# Reading the interface between a minibinder and a MutT-like protein

The target is a MutT-like protein from Hyphomicrobiales, possibly one domain of a longer chain. Its binding site draws on helices, strands and loops, and mixes aromatic side chains with charges of both signs. All structures and binding outcomes described here are computed predictions, not laboratory measurements.

Target sequence: MGAIRAISLPKTSAGVLLFRRSGKNVEVLLGHPGGPFWKKKDHGAWTIPKGLIAFGEAPLGAAKREFEEETGYRPGGDFIALGHAKQPGGKTVHVWATEDDWNPEELKSNTFKMEWPPRSGKYQNFPELDRASWFQTEEARERILKGQSVFLD

Starting binder, 92 residues: QSEEEKELEAAEKVLAGQIRAIMARFEEKLAAVADTDDQEAKRAVYDEFWEELYNLFMEWAKKKGGRPTQSLISDQIYDALKEARALYKAVQ

Folding the sequences together gives this model.
Amino acid sequence: MGAIRAISLPKTSAGVLLFRRSGKNVEVLLGHPGGPFWKKKDHGAWTIPKGLIAFGEAPLGAAKREFEEETGYRPGGDFIALGHAKQPGGKTVHVWATEDDWNPEELKSNTFKMEWPPRSGKYQNFPELDRASWFQTEEARERILKGQSVFLD
Amino acid sequence: QSEEEKELEAAEKVLAGQIRAIMARFEEKLAAVADTDDQEAKRAVYDEFWEELYNLFMEWAKKKGGRPTQSLISDQIYDALKEARALYKAVQ
Repeated sequence: MGAIRAISLPKTSAGVLLFRRSGKNVEVLLGHPGGPFWKKKDHGAWTIPKGLIAFGEAPLGAAKREFEEETGYRPGGDFIALGHAKQPGGKTVHVWATEDDWNPEELKSNTFKMEWPPRSGKYQNFPELDRASWFQTEEARERILKGQSVFLD
Repeated sequence: QSEEEKELEAAEKVLAGQIRAIMARFEEKLAAVADTDDQEAKRAVYDEFWEELYNLFMEWAKKKGGRPTQSLISDQIYDALKEARALYKAVQ
């Protein structure tokens, strides 16, 4: 039988979308996934920092924890629920927005290790996010992963 | 609905099914070793998952398609990787 319960994770994730005002414009913060799949990808490859909600964890708490793990920064202030979206495969993502002016040059992402190239015997560490940047909302629509674009409305 | 939108919807379903199969195999194999202290076995299961997903990504990257198709590939692959990392972390 084994520990199937420990493997059967909930299909719900949570993330934080930072926004700021720049004159008359609104900017949002996106991260770029690290690792070999996205090394040369830009349009449609940027993400709201997010991750799976752990068993028993409050969704907003998970969103803040995942943001901190992936960026090195824990957002504070007042959070605005942007709702949820269902994605292919039955996964649900919940996103909160908060106004902040964090400097993405201070990005300190957690890492993951993987065998790269496949079957090489070589293991390398990659950051979860290799870059972060502020984008005006219309540019963010061009950069963001397609399944997350609804949160920019 | 344009023919491009129909093609994108069909591709979305096919890719989702392929990812679901890879994830199901990964979950089954990881569960079989989850309660052990055998970290090499757990790593081997994870590495096999990476190889399967990498091969799927490369197969789809060779297909003709514009930016919406490539964003679809990136979106679904990214979510699968995040889920797999969470599962792997949970059995450490």

The binder meets the site with three helices. Helix 1 touches the target's Ile4 and Ile7, helix 2 lies against its Phe37 and the stretch from Met114 to Tyr123, and helix 3 runs past its Trp38, Lys50 and Leu145. Each variant is built on the best design so far and compared with it. Replacements always refer to the binder.

## The middle and end of helix 3

Leu30Glu + Tyr78Arg sends computed binding sharply down. In the starting binder, Leu30 of helix 1 rests on the target's Ile7, while Tyr78 of helix 3 nestles among the target's Pro33, Trp38, Thr47 and Leu145. The variant cannot be placed reliably on the target. Both replacements bring charge to largely nonpolar surfaces, a plausible cost, but their effects cannot be separated.

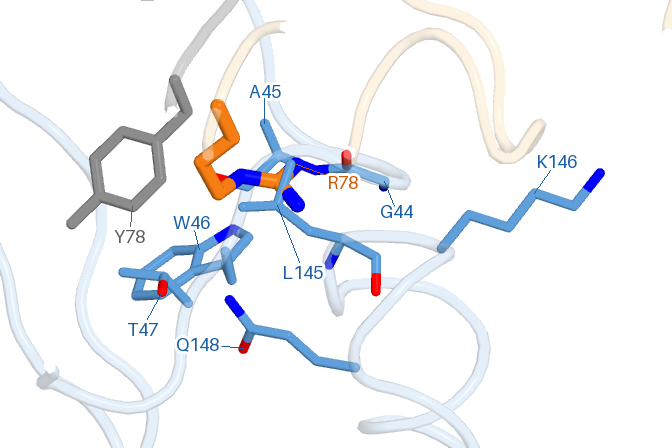
Tyr78Arg overlaid on the earlier design's pose near target Thr47 and Leu145, with the old side chain gray, the new one orange and the target's residues blue. Here and below, any dashes link polar atoms that lie close in one sampled model; the text follows the consensus of the predictions, so the two can differ.

Tyr78Leu on its own is far inferior by the score. No dependable binding arrangement emerges, even though the position stays hydrophobic. Leucine is shorter than tyrosine and has no flat ring, so it probably cannot fill the space between the target's Trp38 and Leu145 in the same way.

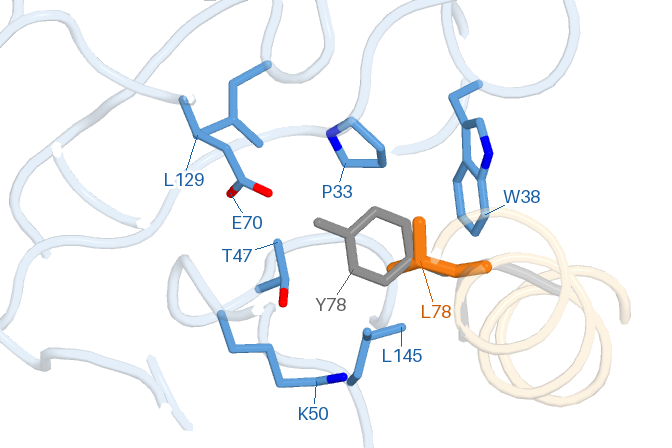
Tyr78Leu among target Pro33, Trp38, Thr47 and Leu145.

The calculation strongly disfavors Leu87Tyr + Ala90Leu. Near the end of helix 3, the binder's Leu87 leans on the target's Ile7, and its Ala90 grazes the target's Ala6. Both replacements add bulk and may crowd this segment, but the modelled complex is too uncertain to show whether either does.

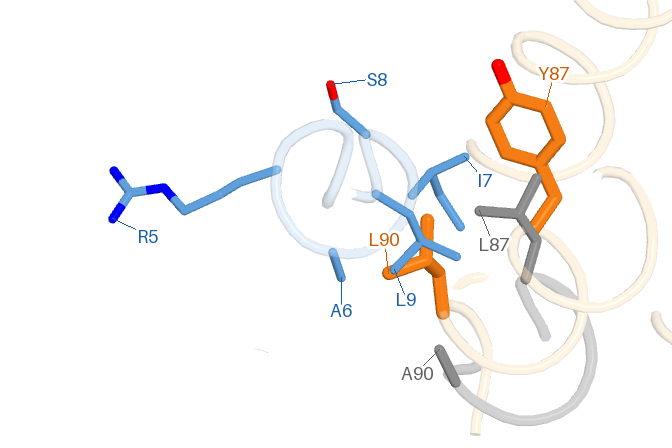
Leu87Tyr + Ala90Leu overlaid on the earlier design's pose, beside target Ala6 and Ile7.

With Arg85Lys, computed binding goes down. The binder's Arg85, on helix 3, lies against the target's Phe112 and forms a salt bridge with its Glu128; the lysine variant has no trustworthy placement. Since the positive charge is retained, the loss may reflect arginine's greater reach or its flat guanidinium group, which sits well against aromatic rings.

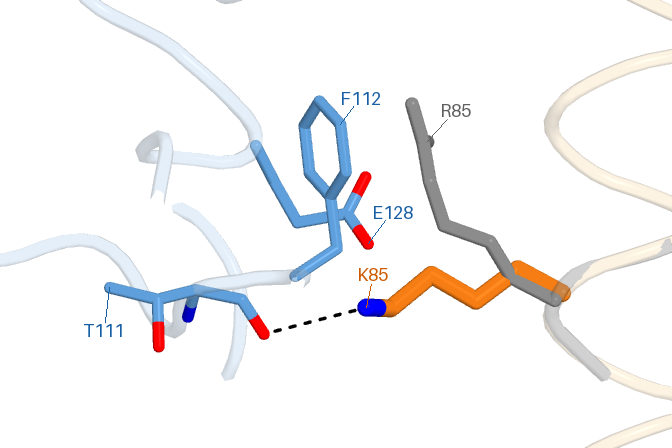
Arg85Lys beside target Phe112 and Glu128.

## Helix 2 and the neighboring polar contacts

Ala31Trp + Asp47Leu leaves computed binding about the same. On helix 1, Ala31 touches the target's Ile4, whereas the tryptophan finds no steady partner, and the binder's Glu27 loses contact with the target's Ile7. On helix 2, Asp47 hydrogen-bonds to the target's Tyr123 but sits near the like charge of its Glu115. Leucine simply rests on Glu115, so relief from repulsion may offset the lost contacts. Neither replacement is kept.

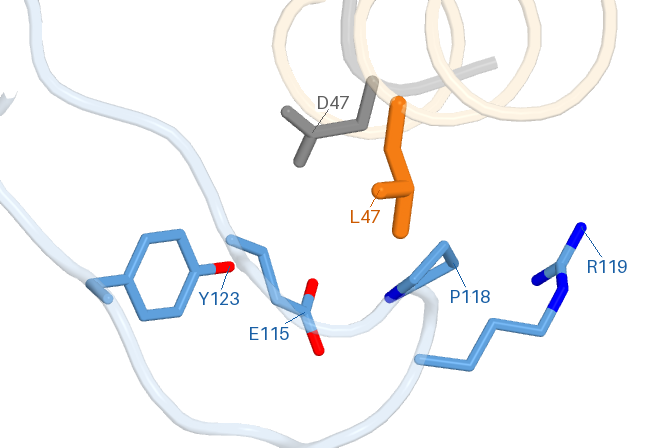
Asp47Leu near target Glu115 and Tyr123.

Asp75Leu is roughly level by the score and is not carried forward. The helix 3 aspartate touches the target's Leu145 and hydrogen-bonds to the backbone of its Gly147. Leucine gives up that bond and adds contact with the target's Pro88, as does the binder's Leu72. Meanwhile, binder Tyr78 leaves Leu145 and binder Asp79 loses a hydrogen bond to the target's Lys91. Gains and losses appear to cancel.

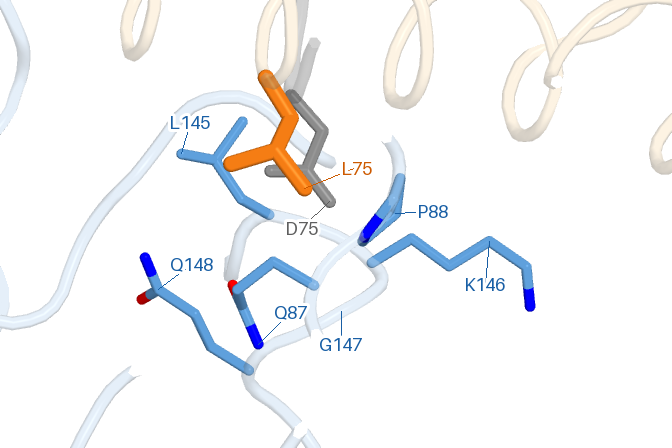
Asp75Leu with target Pro88, Leu145 and Gly147.

Arg43Val + Arg85Met is heavily disfavored by the calculation. Each arginine originally lies on a target ring: Arg43 of helix 2 on Tyr123, and Arg85 on Phe112. Valine is much shorter, and methionine cannot form the salt bridge to the target's Glu128. Either could matter, and no reliable complex is available to inspect. The starting binder remains the best design so far.

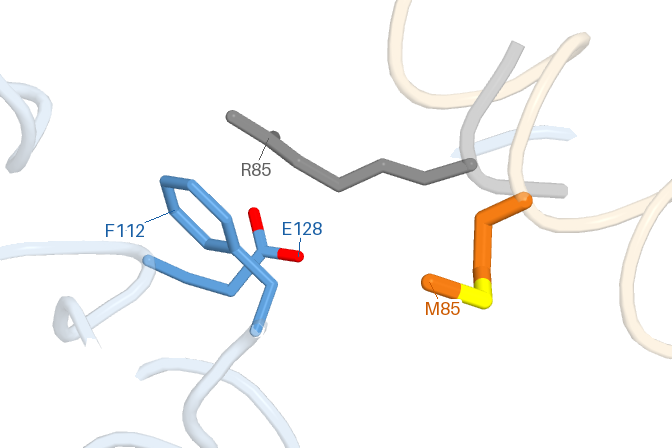
Arg85Met overlaid on the earlier design's pose, near target Phe112 and Glu128.

## The start of helix 3 and the target's loops

Pro68Lys raises computed binding and becomes part of the best design so far. The proline, near the start of helix 3, has no steady target contact, and the lysine only brushes the target's Lys146. Elsewhere, binder Glu27 leaves the target's Ile7, and binder Arg85 loses its salt bridge to the target's Glu128. These contacts do not explain the gain; removing proline's backbone restriction might let the helix settle differently.

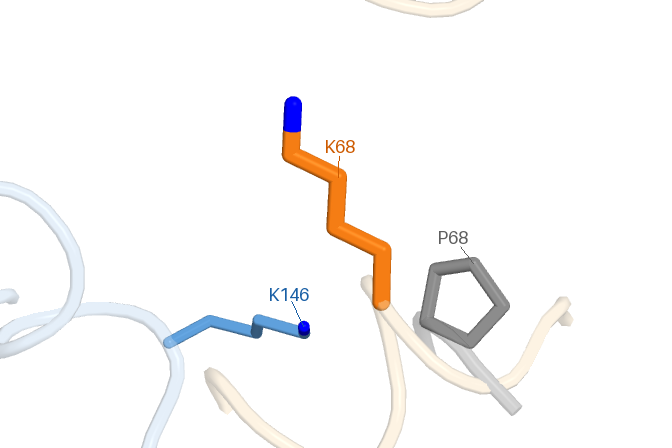
Pro68Lys near target Lys146.

The calculation is about indifferent to Glu51Trp, which is not retained. On helix 2, the glutamate forms a salt bridge with the target's Arg119, while the tryptophan lies across that arginine and the neighboring Pro118. Among other shifts, the binder's Glu27 and Glu83 gain salt bridges to the target's Lys11. The new contacts seem to compensate for the lost charge pair without bettering it.

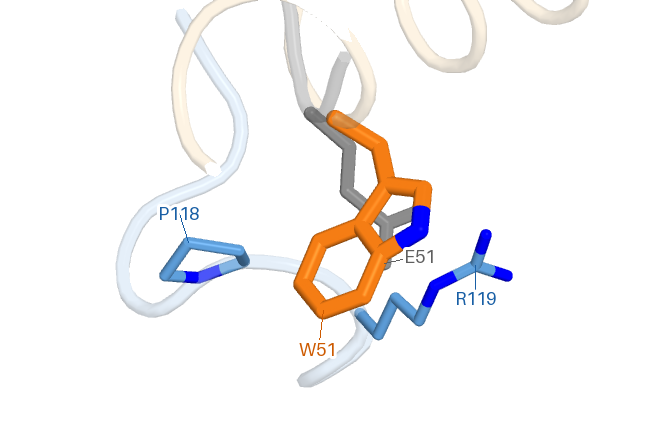
Glu51Trp beside target Pro118 and Arg119.

Computed binding goes up markedly with Leu72Tyr + Ser74Asp, and both join Lys68 in the best design so far. Leu72 touches the target's Lys146, and tyrosine extends that contact to Gly147. Ser74 only skims the target, whereas aspartate settles against its Trp38 and forms a salt bridge with its Lys41. The binder's Phe57 also reaches Trp38, although its Trp50 loses a hydrogen bond to the target's backbone. The new charge pair is an attractive explanation, but this variant cannot divide the credit.

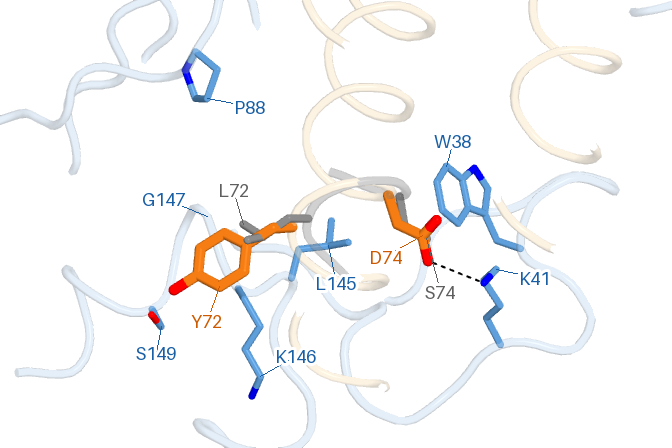
Leu72Tyr + Ser74Asp with target Trp38, Lys41, Lys146 and Gly147.

By the score, Thr69His is far inferior. Neither side chain at this early helix 3 position holds a steady contact with the target, so direct contacts give no explanation. Elsewhere, binder Trp50 regains its hydrogen bond, but binder Phe57 and Leu81 both leave the target's Trp38, and Tyr72 leaves the target's Gly147. Threonine may help maintain the local shape that positions those residues.

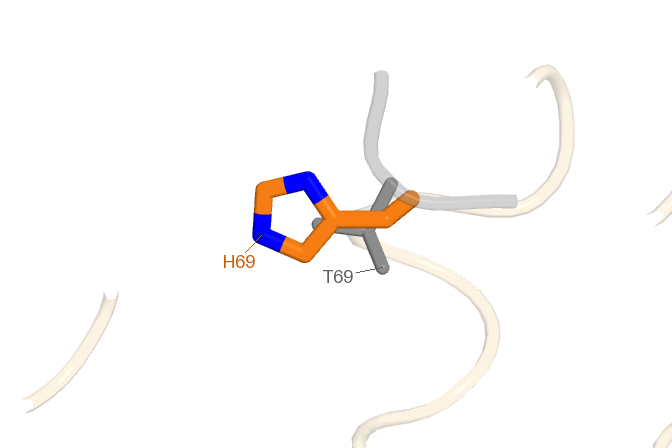
Thr69His, with no target residue close enough to be drawn.

## Around the target's Phe37 and Trp38

Leu81Gln is favored by the calculation and enters the best design so far. Leucine, on helix 3, contacts the target's Phe37 and Trp38; glutamine does the same and adds a hydrogen bond to Trp38. Binder Leu53 and Asp47 gain contacts with target Phe37 and Glu115, respectively, while binder Arg43 loses a hydrogen bond and Lys82 a salt bridge. The likely lesson is that a polar side chain can suit an aromatic patch when it preserves the packing and finds a partner for its polar tip.

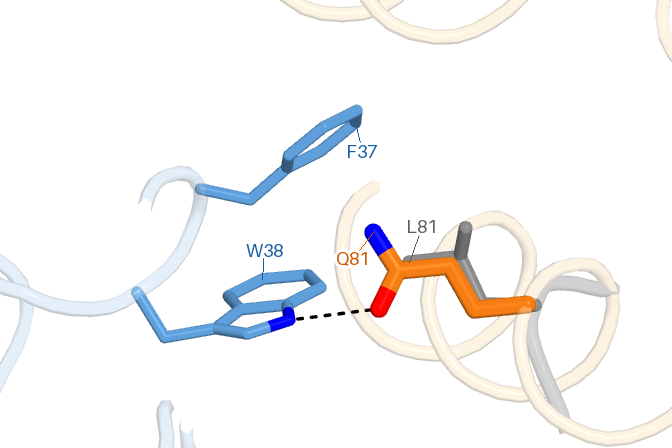
Leu81Gln against target Phe37 and Trp38.

Leu53Arg brings a steep fall in computed binding. The helix 2 leucine rests on the target's Phe37, but arginine makes no lasting target contact. The binder's Trp50 also comes off the target's Phe112, and its Phe57 off the target's Trp38. A long, charged side chain probably unsettles this hydrophobic cluster.

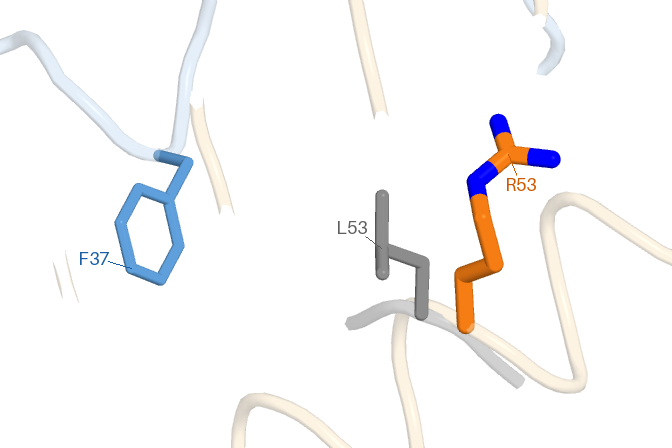
Leu53Arg next to target Phe37.

Tyr72Asn + Tyr78Asp is inferior by the score. Asn72 touches the target's Pro88 in place of its Lys146 and Gly147. Asp78 still reaches the target's Trp38 and Leu145 but no longer its Pro33 and Thr47, and binder Phe57 again leaves Trp38. A small, charged group seems poorly suited to the pocket around position 78, although this pair alone cannot assign the loss.

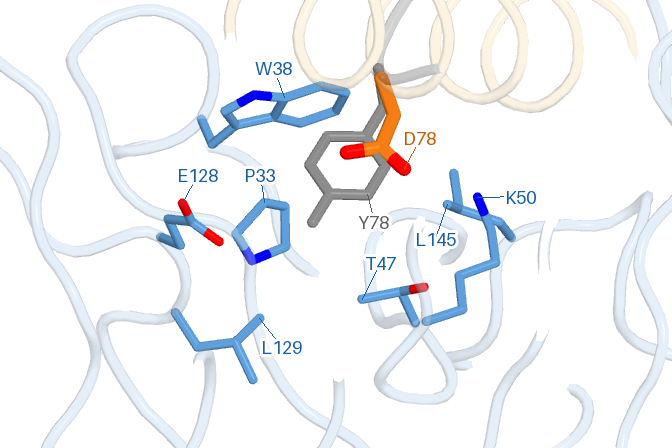
Tyr78Asp among target Pro33, Trp38, Thr47 and Leu145.

## Near the target's Pro88 and Phe112

Computed binding holds about steady with Glu12Ala, so the glutamate stays. On helix 1, Glu12 lies against the target's Pro88, which alanine scarcely reaches, while the binder's Arg67 picks up contact with the target's His43. The glutamate's contact appears to contribute little.

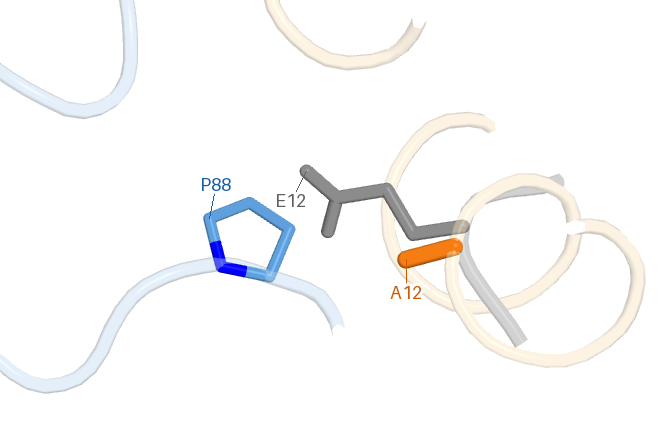
Glu12Ala beside target Pro88.

Arg85Trp is strongly disfavored by the calculation. In the best design so far, Arg85 rests on the target's Phe112 without its original salt bridge. Tryptophan keeps that contact and adds the target's Lys113, but binder Tyr78 loses target Leu145 and binder Gln81 loses target Phe37. The bulky ring may gain local contact at the expense of the fit along helix 3. Together with the lysine result, this suggests that arginine's particular shape matters.

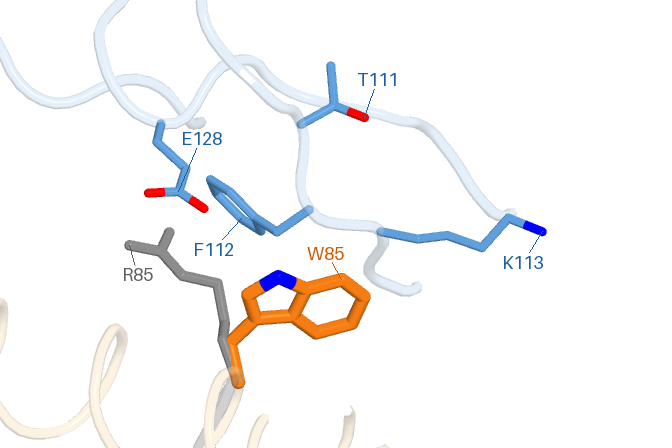
Arg85Trp near target Phe112, Lys113 and Glu128.

Tyr72Asn alone is about equal by the score, and tyrosine is retained. Asparagine again trades the target's Lys146 and Gly147 for its Pro88. Nearby contacts rearrange, with the binder's Gln70 meeting the target's Gly44 as binder Ser71 leaves it. This tolerance points to Tyr78Asp as the likely source of the loss in Tyr72Asn + Tyr78Asp. It also hints that Ser74Asp supplies much of the gain in Leu72Tyr + Ser74Asp, though that replacement is never tested alone.

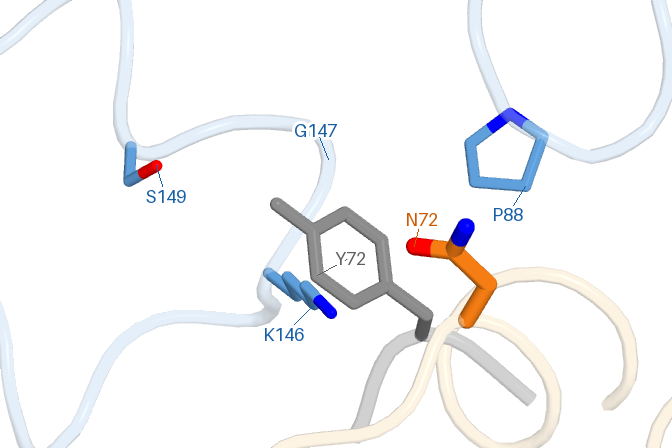
Tyr72Asn with target Pro88, Lys146 and Gly147.

With Ala31Trp + Gln81Phe, computed binding goes down. Trp31 keeps alanine's contact with the target's Ile4 and adds its Met1. Phe81 still touches the target's Trp38, but gives up the hydrogen bond and shifts from Phe37 toward Phe112 and Met114; binder Leu53 also leaves Phe37. Losing glutamine's interactions is a reasonable explanation, though neither replacement is isolated.

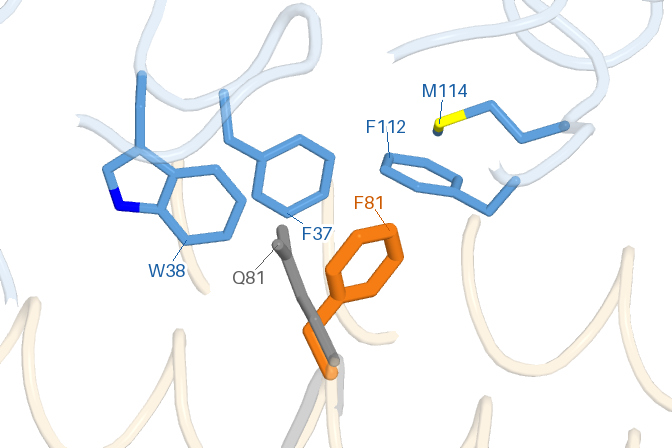
Gln81Phe among target Phe37, Trp38, Phe112 and Met114.

## The whole interface

The best design overall carries Pro68Lys + Leu72Tyr + Ser74Asp + Leu81Gln. It is far superior to the starting binder by the score, and its interface is predicted with confidence.

Final sequence: QSEEEKELEAAEKVLAGQIRAIMARFEEKLAAVADTDDQEAKRAVYDEFWEELYNLFMEWAKKKGGRKTQSYIDDQIYDAQKEARALYKAVQ

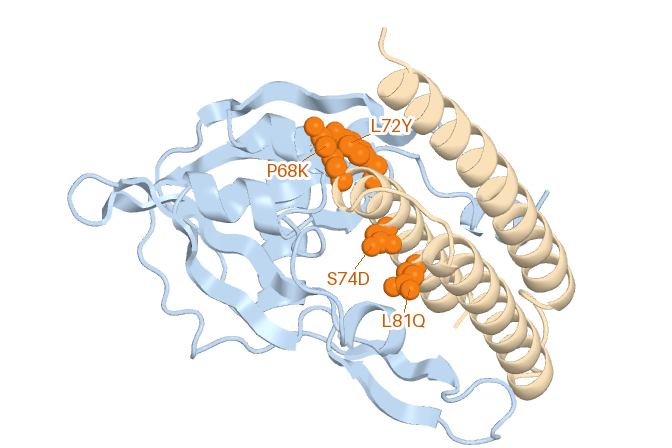
The whole final complex, with the target pale blue, the binder pale orange and the side chains that differ from the start shown as orange spheres.

The predictions favor a binder that covers the target's Phe37 and Trp38 with hydrophobic side chains, here Trp50, Leu53, Tyr54, Phe57, Ile77 and Tyr78. Single replacements most clearly support tyrosine at binder position 78, leucine at 53 and, against the target's Phe112, arginine at 85. Around this patch, the predictions favor polar groups with specific partners: glutamine at 81 bonding to the target's Trp38, and probably aspartate at 74 pairing with its Lys41. Early in helix 3, they prefer lysine to proline at 68 and threonine to histidine at 69, despite little direct contact.

Binder positions 12, 51, 72 and 75 tolerate the replacements tried, as do 31 and 47 when changed together. The changes to avoid, by these predictions, are shrinking Tyr78, putting charge at 53 or 78, swapping Arg85 for a merely positive or merely bulky residue, and enlarging 87 and 90 together.